The target is a bacterial HIT domain-containing protein: MKPTIFTKIINGNIPSHKVYEDEKTFAFLDIHPVTEGHVLVVPKKQVEFIWDLDPSDYQAVMTTVQKVGAHLREALGVPYVGLRVVGVDVPHAHVQIIPFTEASELDYHPDMTAEPDHSALAALAEKIRL

The starting design is a 78-residue minibinder: SKKIEALLDQMLDIADEPPDDPEEKLRKAAKTRAELEKELAQASEEEMAELRGYFLQFQYLQFFFAVMHEKAQRAANQ

Computed backbone of the complex, before any changes:
Amino acid sequence: MKPTIFTKIINGNIPSHKVYEDEKTFAFLDIHPVTEGHVLVVPKKQVEFIWDLDPSDYQAVMTTVQKVGAHLREALGVPYVGLRVVGVDVPHAHVQIIPFTEASELDYHPDMTAEPDHSALAALAEKIRL
Amino acid sequence: SKKIEALLDQMLDIADEPPDDPEEKLRKAAKTRAELEKELAQASEEEMAELRGYFLQFQYLQFFFAVMHEKAQRAANQ
């Protein structure tokens, strides 16, 4: 199986703005976020769909999702934290954690041609890292 | 979309190459990136929606090469 971009991020071959890591999971900031603090949580095991994860890996992912999501609500001072699983972009299971104030923010489509503000993302990751 | 996929695969292959000659690696990446950016700029709104997954990969490859470029500039300034 060919490594996905997320496997390369997990292994440190491609840089990321890490928020959390444990034995089975890795969490990092999306660099073209829907909202400030948009985090991706991935299993270290490369499986395309979350529904196909072994129960231990699925439970580890969702435990990390709960931990990060609860933390973001307090650290960013937002009333809501949304979860989104789509899975059509990269064949590596990932759960999106999207902090928001107004539900309409979830409809935002980032400008993928804009240069990411890596300095701001690095500072944010430092602030919210667990 | 076949052309964009092929260009992304080229970027991934360049990223995986041994770092024997960082300037050559960056030059190859810059050429492929410029071609990919042209193709993305020509994409319709409908094509852009279909390309969401490829834009995610493009984001992280741009980050990778930006970090490599910064490291190469620091080495040249020493």
């Amino acid at each position: 199986m060919k490594p996905t971009i997320f496997t390369k991020i997990i292994n440190g071959n491609i840089p990321s703005h890490k928020v959390y890591e444990d034995e089975k999971t890795f969490a990092f900031l999306d660099i073209h976020p829907v909202t400030e603090g948009h985090v991706l949580v991935v299993p270290k095991k490369q499986v395309e769909f979350i529904w196909d994860l072994d129960p231990s890996d699925y439970q580890a992912v969702m435990t990390t999702v709960q931990k990060v999501g609860a933390h973001l609500r307090e650290a960013l001072g937002v009333p809501y934290v949304g979860l989104r699983v789509v899975g059509v972009d990269v064949p590596h299971a990932h759960v999106q954690i999207i902090p928001f104030t107004e539900a309409s923010e979830l409809d935002y489509h980032p400008d993928m041609t804009a240069e990411p503000d890596h300095s701001a993302l690095a500072a944010l990751a430092e602030k919210i890292r667990l | 979309s076949k052309k964009i996929e092929a260009l992304l695969d080229q970027m991934l292959d360049i990223a995986d190459e041994p770092p024997d000659d960082p300037e050559e690696k960056l030059r190859k990446a810059a050429k492929t990136r410029a071609e990919l950016e042209k193709e993305l700029a020509q994409a319709s709104e409908e094509e852009m929606a279909e390309l969401r997954g490829y834009f995610l990969q493009f984001q992280y490859l741009q980050f990778f090469f930006a970090v490599m470029h910064e490291k190469a500039q620091r080495a040249a300034n020493q």

The binder's third helix supplies most of the interface. It lies against a largely hydrophobic target surface that includes I5, I9, I14, P15 and I31, and reaches the loops around target V90 and M112. From the first helix, binder L12 and D16 meet target K8. All structures and outcomes here are computed, and experiments might show otherwise.

## Candidate 1: F64H

Consider F64H, which is predicted to leave binding about the same. Binder F64 rests against target N13, I14 and P15. Histidine still covers I14 and P15 and hydrogen-bonds to the N13 backbone. Contacts added elsewhere, including a salt bridge from binder D13 to target K2, bring no clear benefit, and the starting design remains the incumbent.

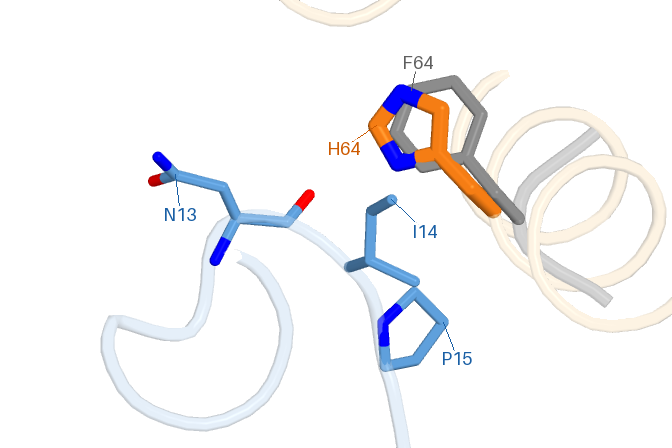
F64H beside target N13, I14 and P15, with the old side chain gray, the new one orange and target residues blue. Each close-up shows one of several predicted models, with close polar atoms joined by dashes; the discussion ignores those that don't recur across predictions.

## Candidate 2: V67S

The modelled outcome of V67S is no real change in binding. Valine touches target P15, whereas the small, polar serine finds no lasting partner, suggesting that this contact is dispensable. The swap is not kept.

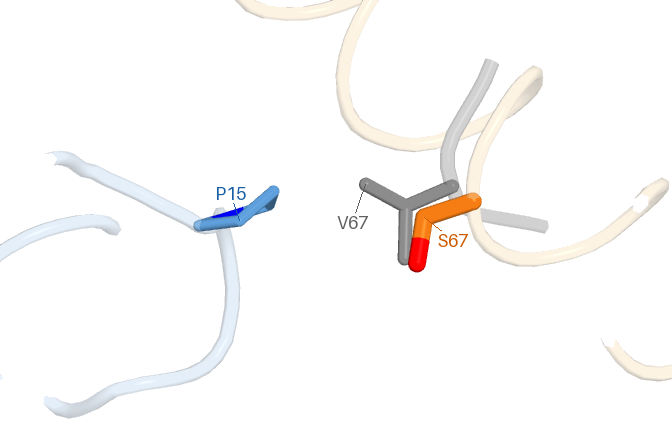
V67S with target P15.

## Candidate 3: F63M

Compared with the incumbent, the binder carrying F63M shows a loss of predicted affinity. Binder F63 sits against target P15, S16, H17 and H118. With methionine, the binder cannot be placed reliably. A flexible hydrophobic chain may be a poor substitute for a flat ring, and F63 stays.

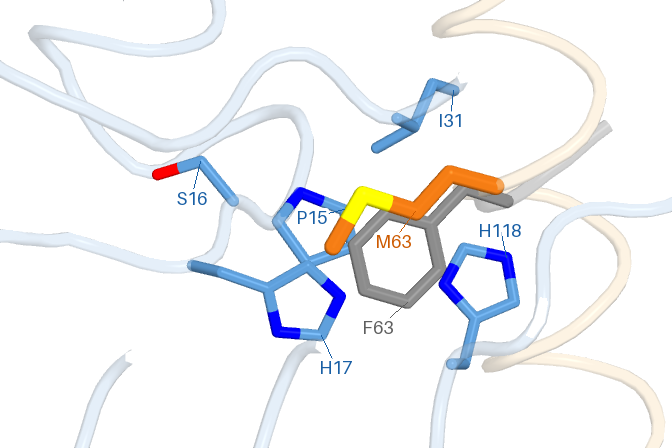
F63M with target P15, S16, H17 and H118.

## Candidate 4: F63Q

Flag on F63Q: a predicted affinity loss. The docking becomes uncertain, so glutamine's contacts cannot be described. Its polar amide probably fails to replace the ring's packing between target P15 and H118. The swap is dropped.

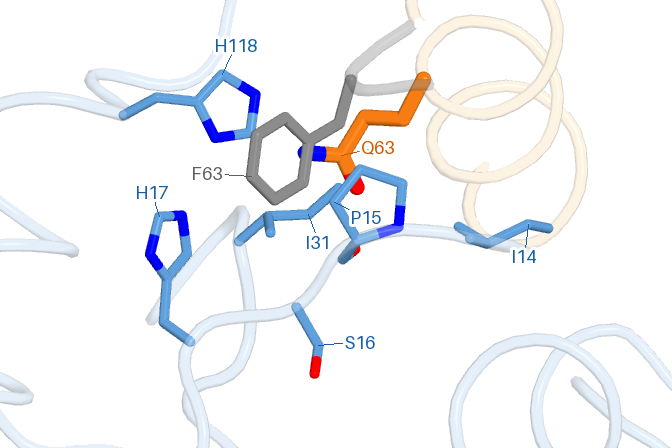
F63Q near target I14, P15, S16, H17 and H118.

## Candidate 5: F63D

Consider F63D, which is expected to worsen binding. No dependable arrangement of the complex emerges. Aspartate is short and charged, so putting it against target P15 would likely cost both packing and hydration. The incumbent stands.

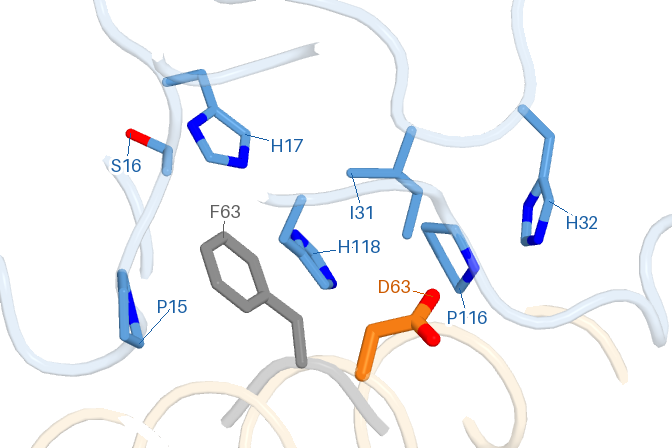
F63D among target P15, H17, I31, P116 and H118.

## Candidate 6: G53A

The computed outcome of G53A is essentially unchanged binding. Glycine only grazes target D89, while alanine's methyl group settles against it. A small nonpolar contact with an acidic loop residue appears to be worth little, and G53 is retained.

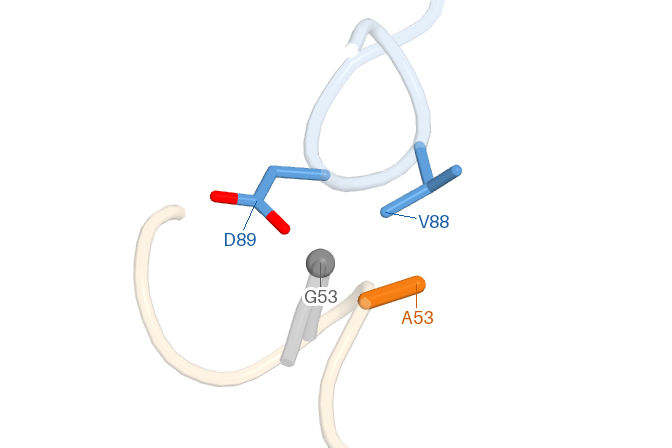
G53A beside target V88 and D89.

## Candidate 7: F63S

Relative to the incumbent, the F63S binder shows weaker predicted affinity. Its position on the target is unresolved. Serine is presumably too small to span the surface from target P15 to H118 as phenylalanine does, and it is not adopted.

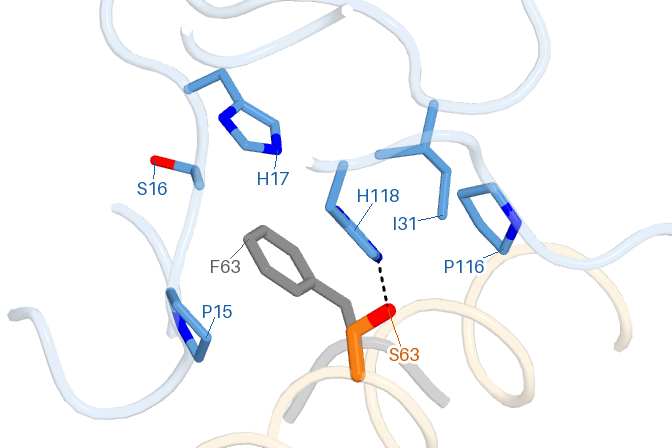
F63S with target P15, S16, H17, I31, P116 and H118.

## Candidate 8: Y60A

Flag on Y60A: a modelled loss of affinity. Binder Y60 nestles among target I5, I9, F28 and I31 and hydrogen-bonds to the L29 backbone. The alanine variant gives no trustworthy geometry, plausibly because a methyl group leaves this hydrophobic patch unfilled. Y60 stays.

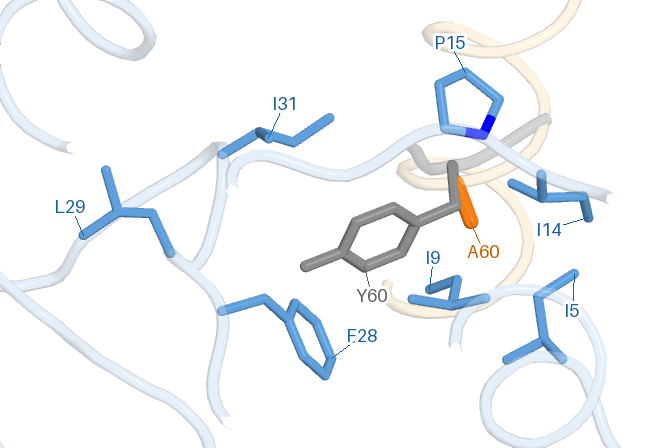
Y60A with target I5, I9, F28, L29 and I31.

## Candidate 9: F64V

Consider F64V, which is predicted to weaken binding. The ring that lies along target N13, I14 and P15 is removed, and the binding mode becomes unclear. Since histidine is tolerated here, reach and flatness seem to matter more than hydrophobicity alone. The starting design is still the incumbent.

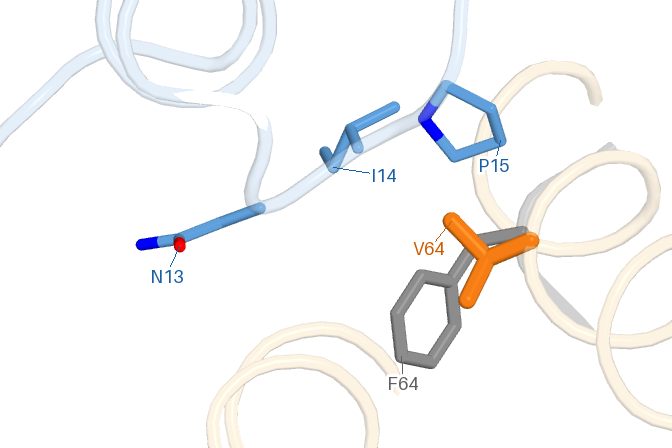
F64V beside target N13, I14 and P15.

## Candidate 10: Q62K

The predicted outcome of Q62K is a large gain in binding. Binder Q62 has no regular partner on the target, but lysine forms a salt bridge with target E115. Binder R52 also gains a salt bridge with target D89, and binder F55 reaches target T113. Meanwhile, binder L56, Q59 and Y60 lose contact with target F6, I31 and F28, respectively.

Pairing with the acidic loop residues appears to outweigh the lost packing, though the direct effect of lysine cannot be separated from the wider adjustment. The Q62K design becomes the incumbent.

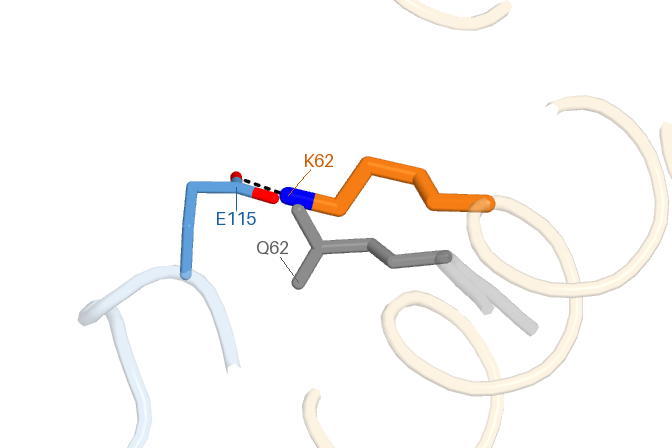
Q62K with target E115.

## Candidate 11: F63S

Against the new incumbent, the binder carrying F63S shows a large loss of computed affinity. Without the ring against target P15, S16, H17 and H118, the complex again has no well-defined arrangement. K62 apparently cannot compensate, so F63 is kept.

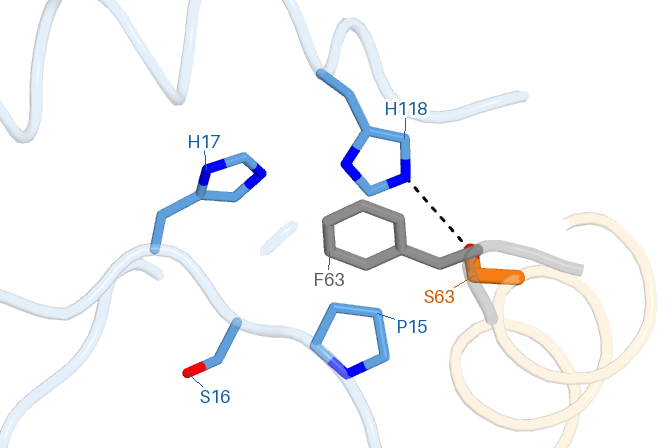
F63S with target P15, S16, H17 and H118.

## Candidate 12: K62H

Flag on K62H: a large predicted drop in affinity. Histidine hydrogen-bonds to target E115 in place of the salt bridge, and binder R52 loses its pairing with target D89. The packing given up with Q62K returns without rescuing the design. Histidine is shorter than lysine and mostly neutral, which suggests that charge and reach count here. K62 stays.

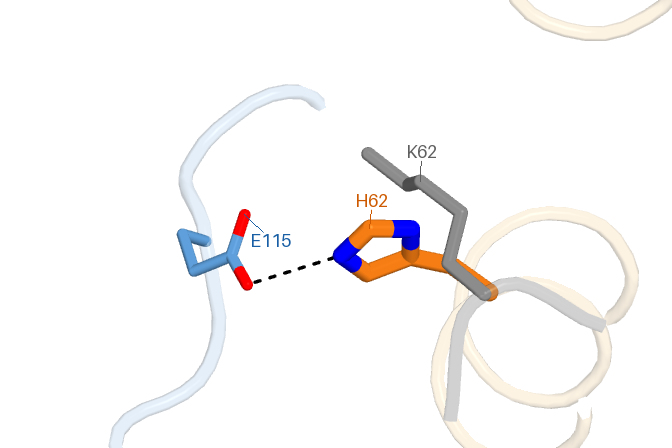
K62H with target E115.

## Candidate 13: Q59H

Consider Q59H, which is expected to improve binding. In the incumbent, binder Q59 touches target H32 and hydrogen-bonds to the backbone of M112 and A114. Histidine preserves these interactions and also leans on target E115 and P116. The likely advantage is a ring that adds packing while still satisfying the loop's polar backbone. Q59H joins Q62K in the incumbent.

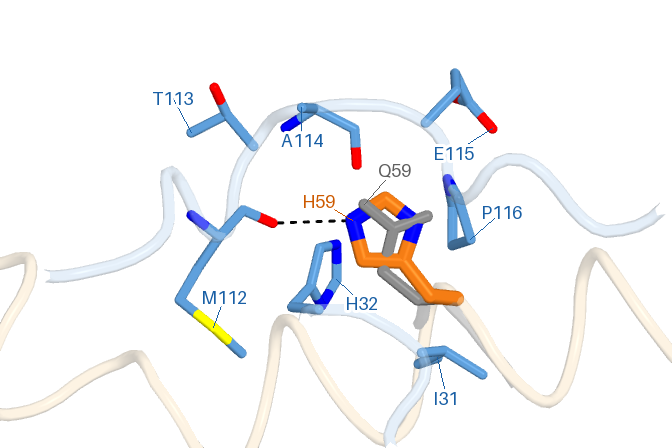
Q59H with target H32, M112, A114, E115 and P116.

## Candidate 14: Y60H

The modelled outcome of Y60H is a large loss of binding. Histidine meets target I5, I9, I14 and I31, just as tyrosine does in the incumbent. Elsewhere, binder H59 loses its hydrogen bond to target A114 and binder L56 leaves target I31, while binder Q57 picks up target I5. A smaller, more polar ring probably suits the isoleucine cluster less well and may unsettle its neighbours. Y60 is retained.

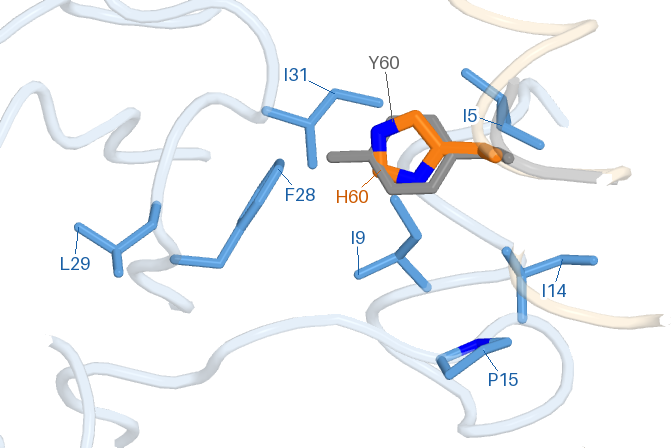
Y60H among target I5, I9, I14 and I31.

## Candidate 15: A49P

Compared with the incumbent, the binder carrying A49P shows a gain in predicted affinity. Neither residue is in sustained contact with the target, so contacts do not explain the result. Proline might shape the early part of the third helix, but that is conjecture. A49P is carried forward.

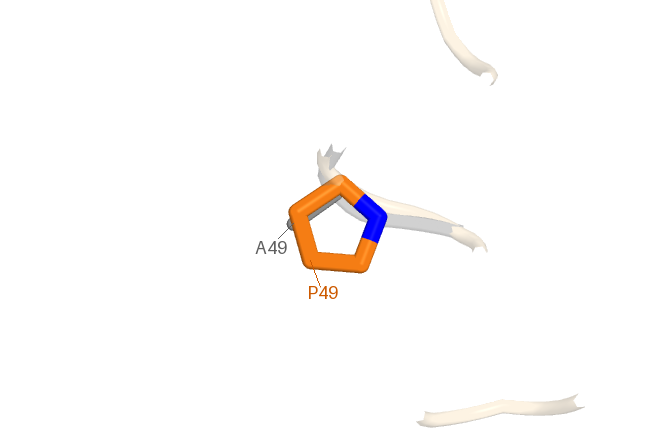
A49P, with no target residue near enough to be drawn.

## Candidate 16: F55Y

Flag on F55Y: no appreciable change in expected affinity. Either ring lies against target M112 and T113, and the added hydroxyl finds no new partner. The incumbent keeps F55.

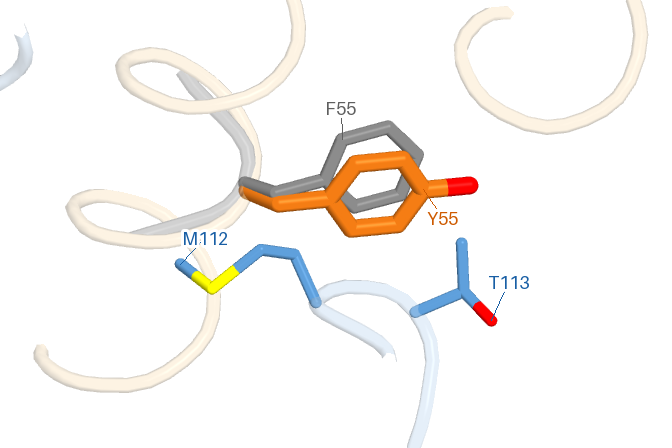
F55Y beside target M112 and T113.

## The resulting design

The best design carries A49P/Q59H/Q62K. It is predicted to bind far better than the start, and its interface is modelled with confidence.

Its sequence is: SKKIEALLDQMLDIADEPPDDPEEKLRKAAKTRAELEKELAQASEEEMPELRGYFLQFHYLKFFFAVMHEKAQRAANQ

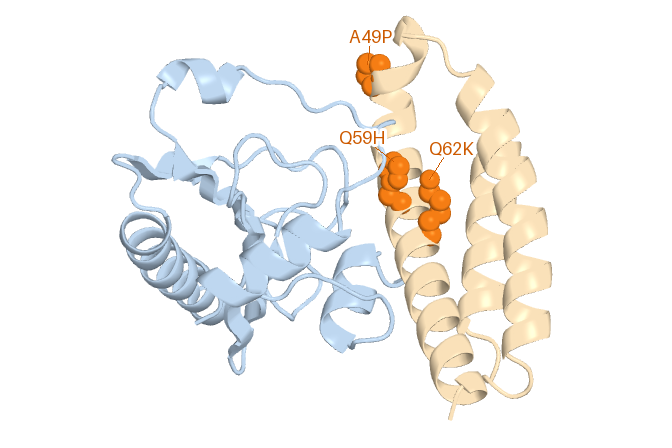
The whole final complex, with the target pale blue, the binder pale orange and the A49P/Q59H/Q62K side chains as orange spheres.

## What the target wants

The predictions favor large aromatic side chains along the binder's third helix: Y60 on the target's isoleucine cluster and F63 against target P15, S16, H17 and H118. Binder position 64 appears to need a ring beside target I14 and P15, with either phenylalanine or histidine serving.

Around this core, they favor a long, positively charged side chain at binder position 62 to pair with target E115, accompanied by the salt bridge from binder R52 to target D89. Binder H59 combines backbone hydrogen bonds with packing along the target's M112–P116 loop. Proline is preferred at binder position 49, for reasons that remain unclear.

On the binder, the predictions argue against non-aromatic replacements for F63, alanine or histidine at 60, valine at 64 and histidine at 62. G53A, F55Y and V67S each make little computed difference, so those positions seem to offer some latitude.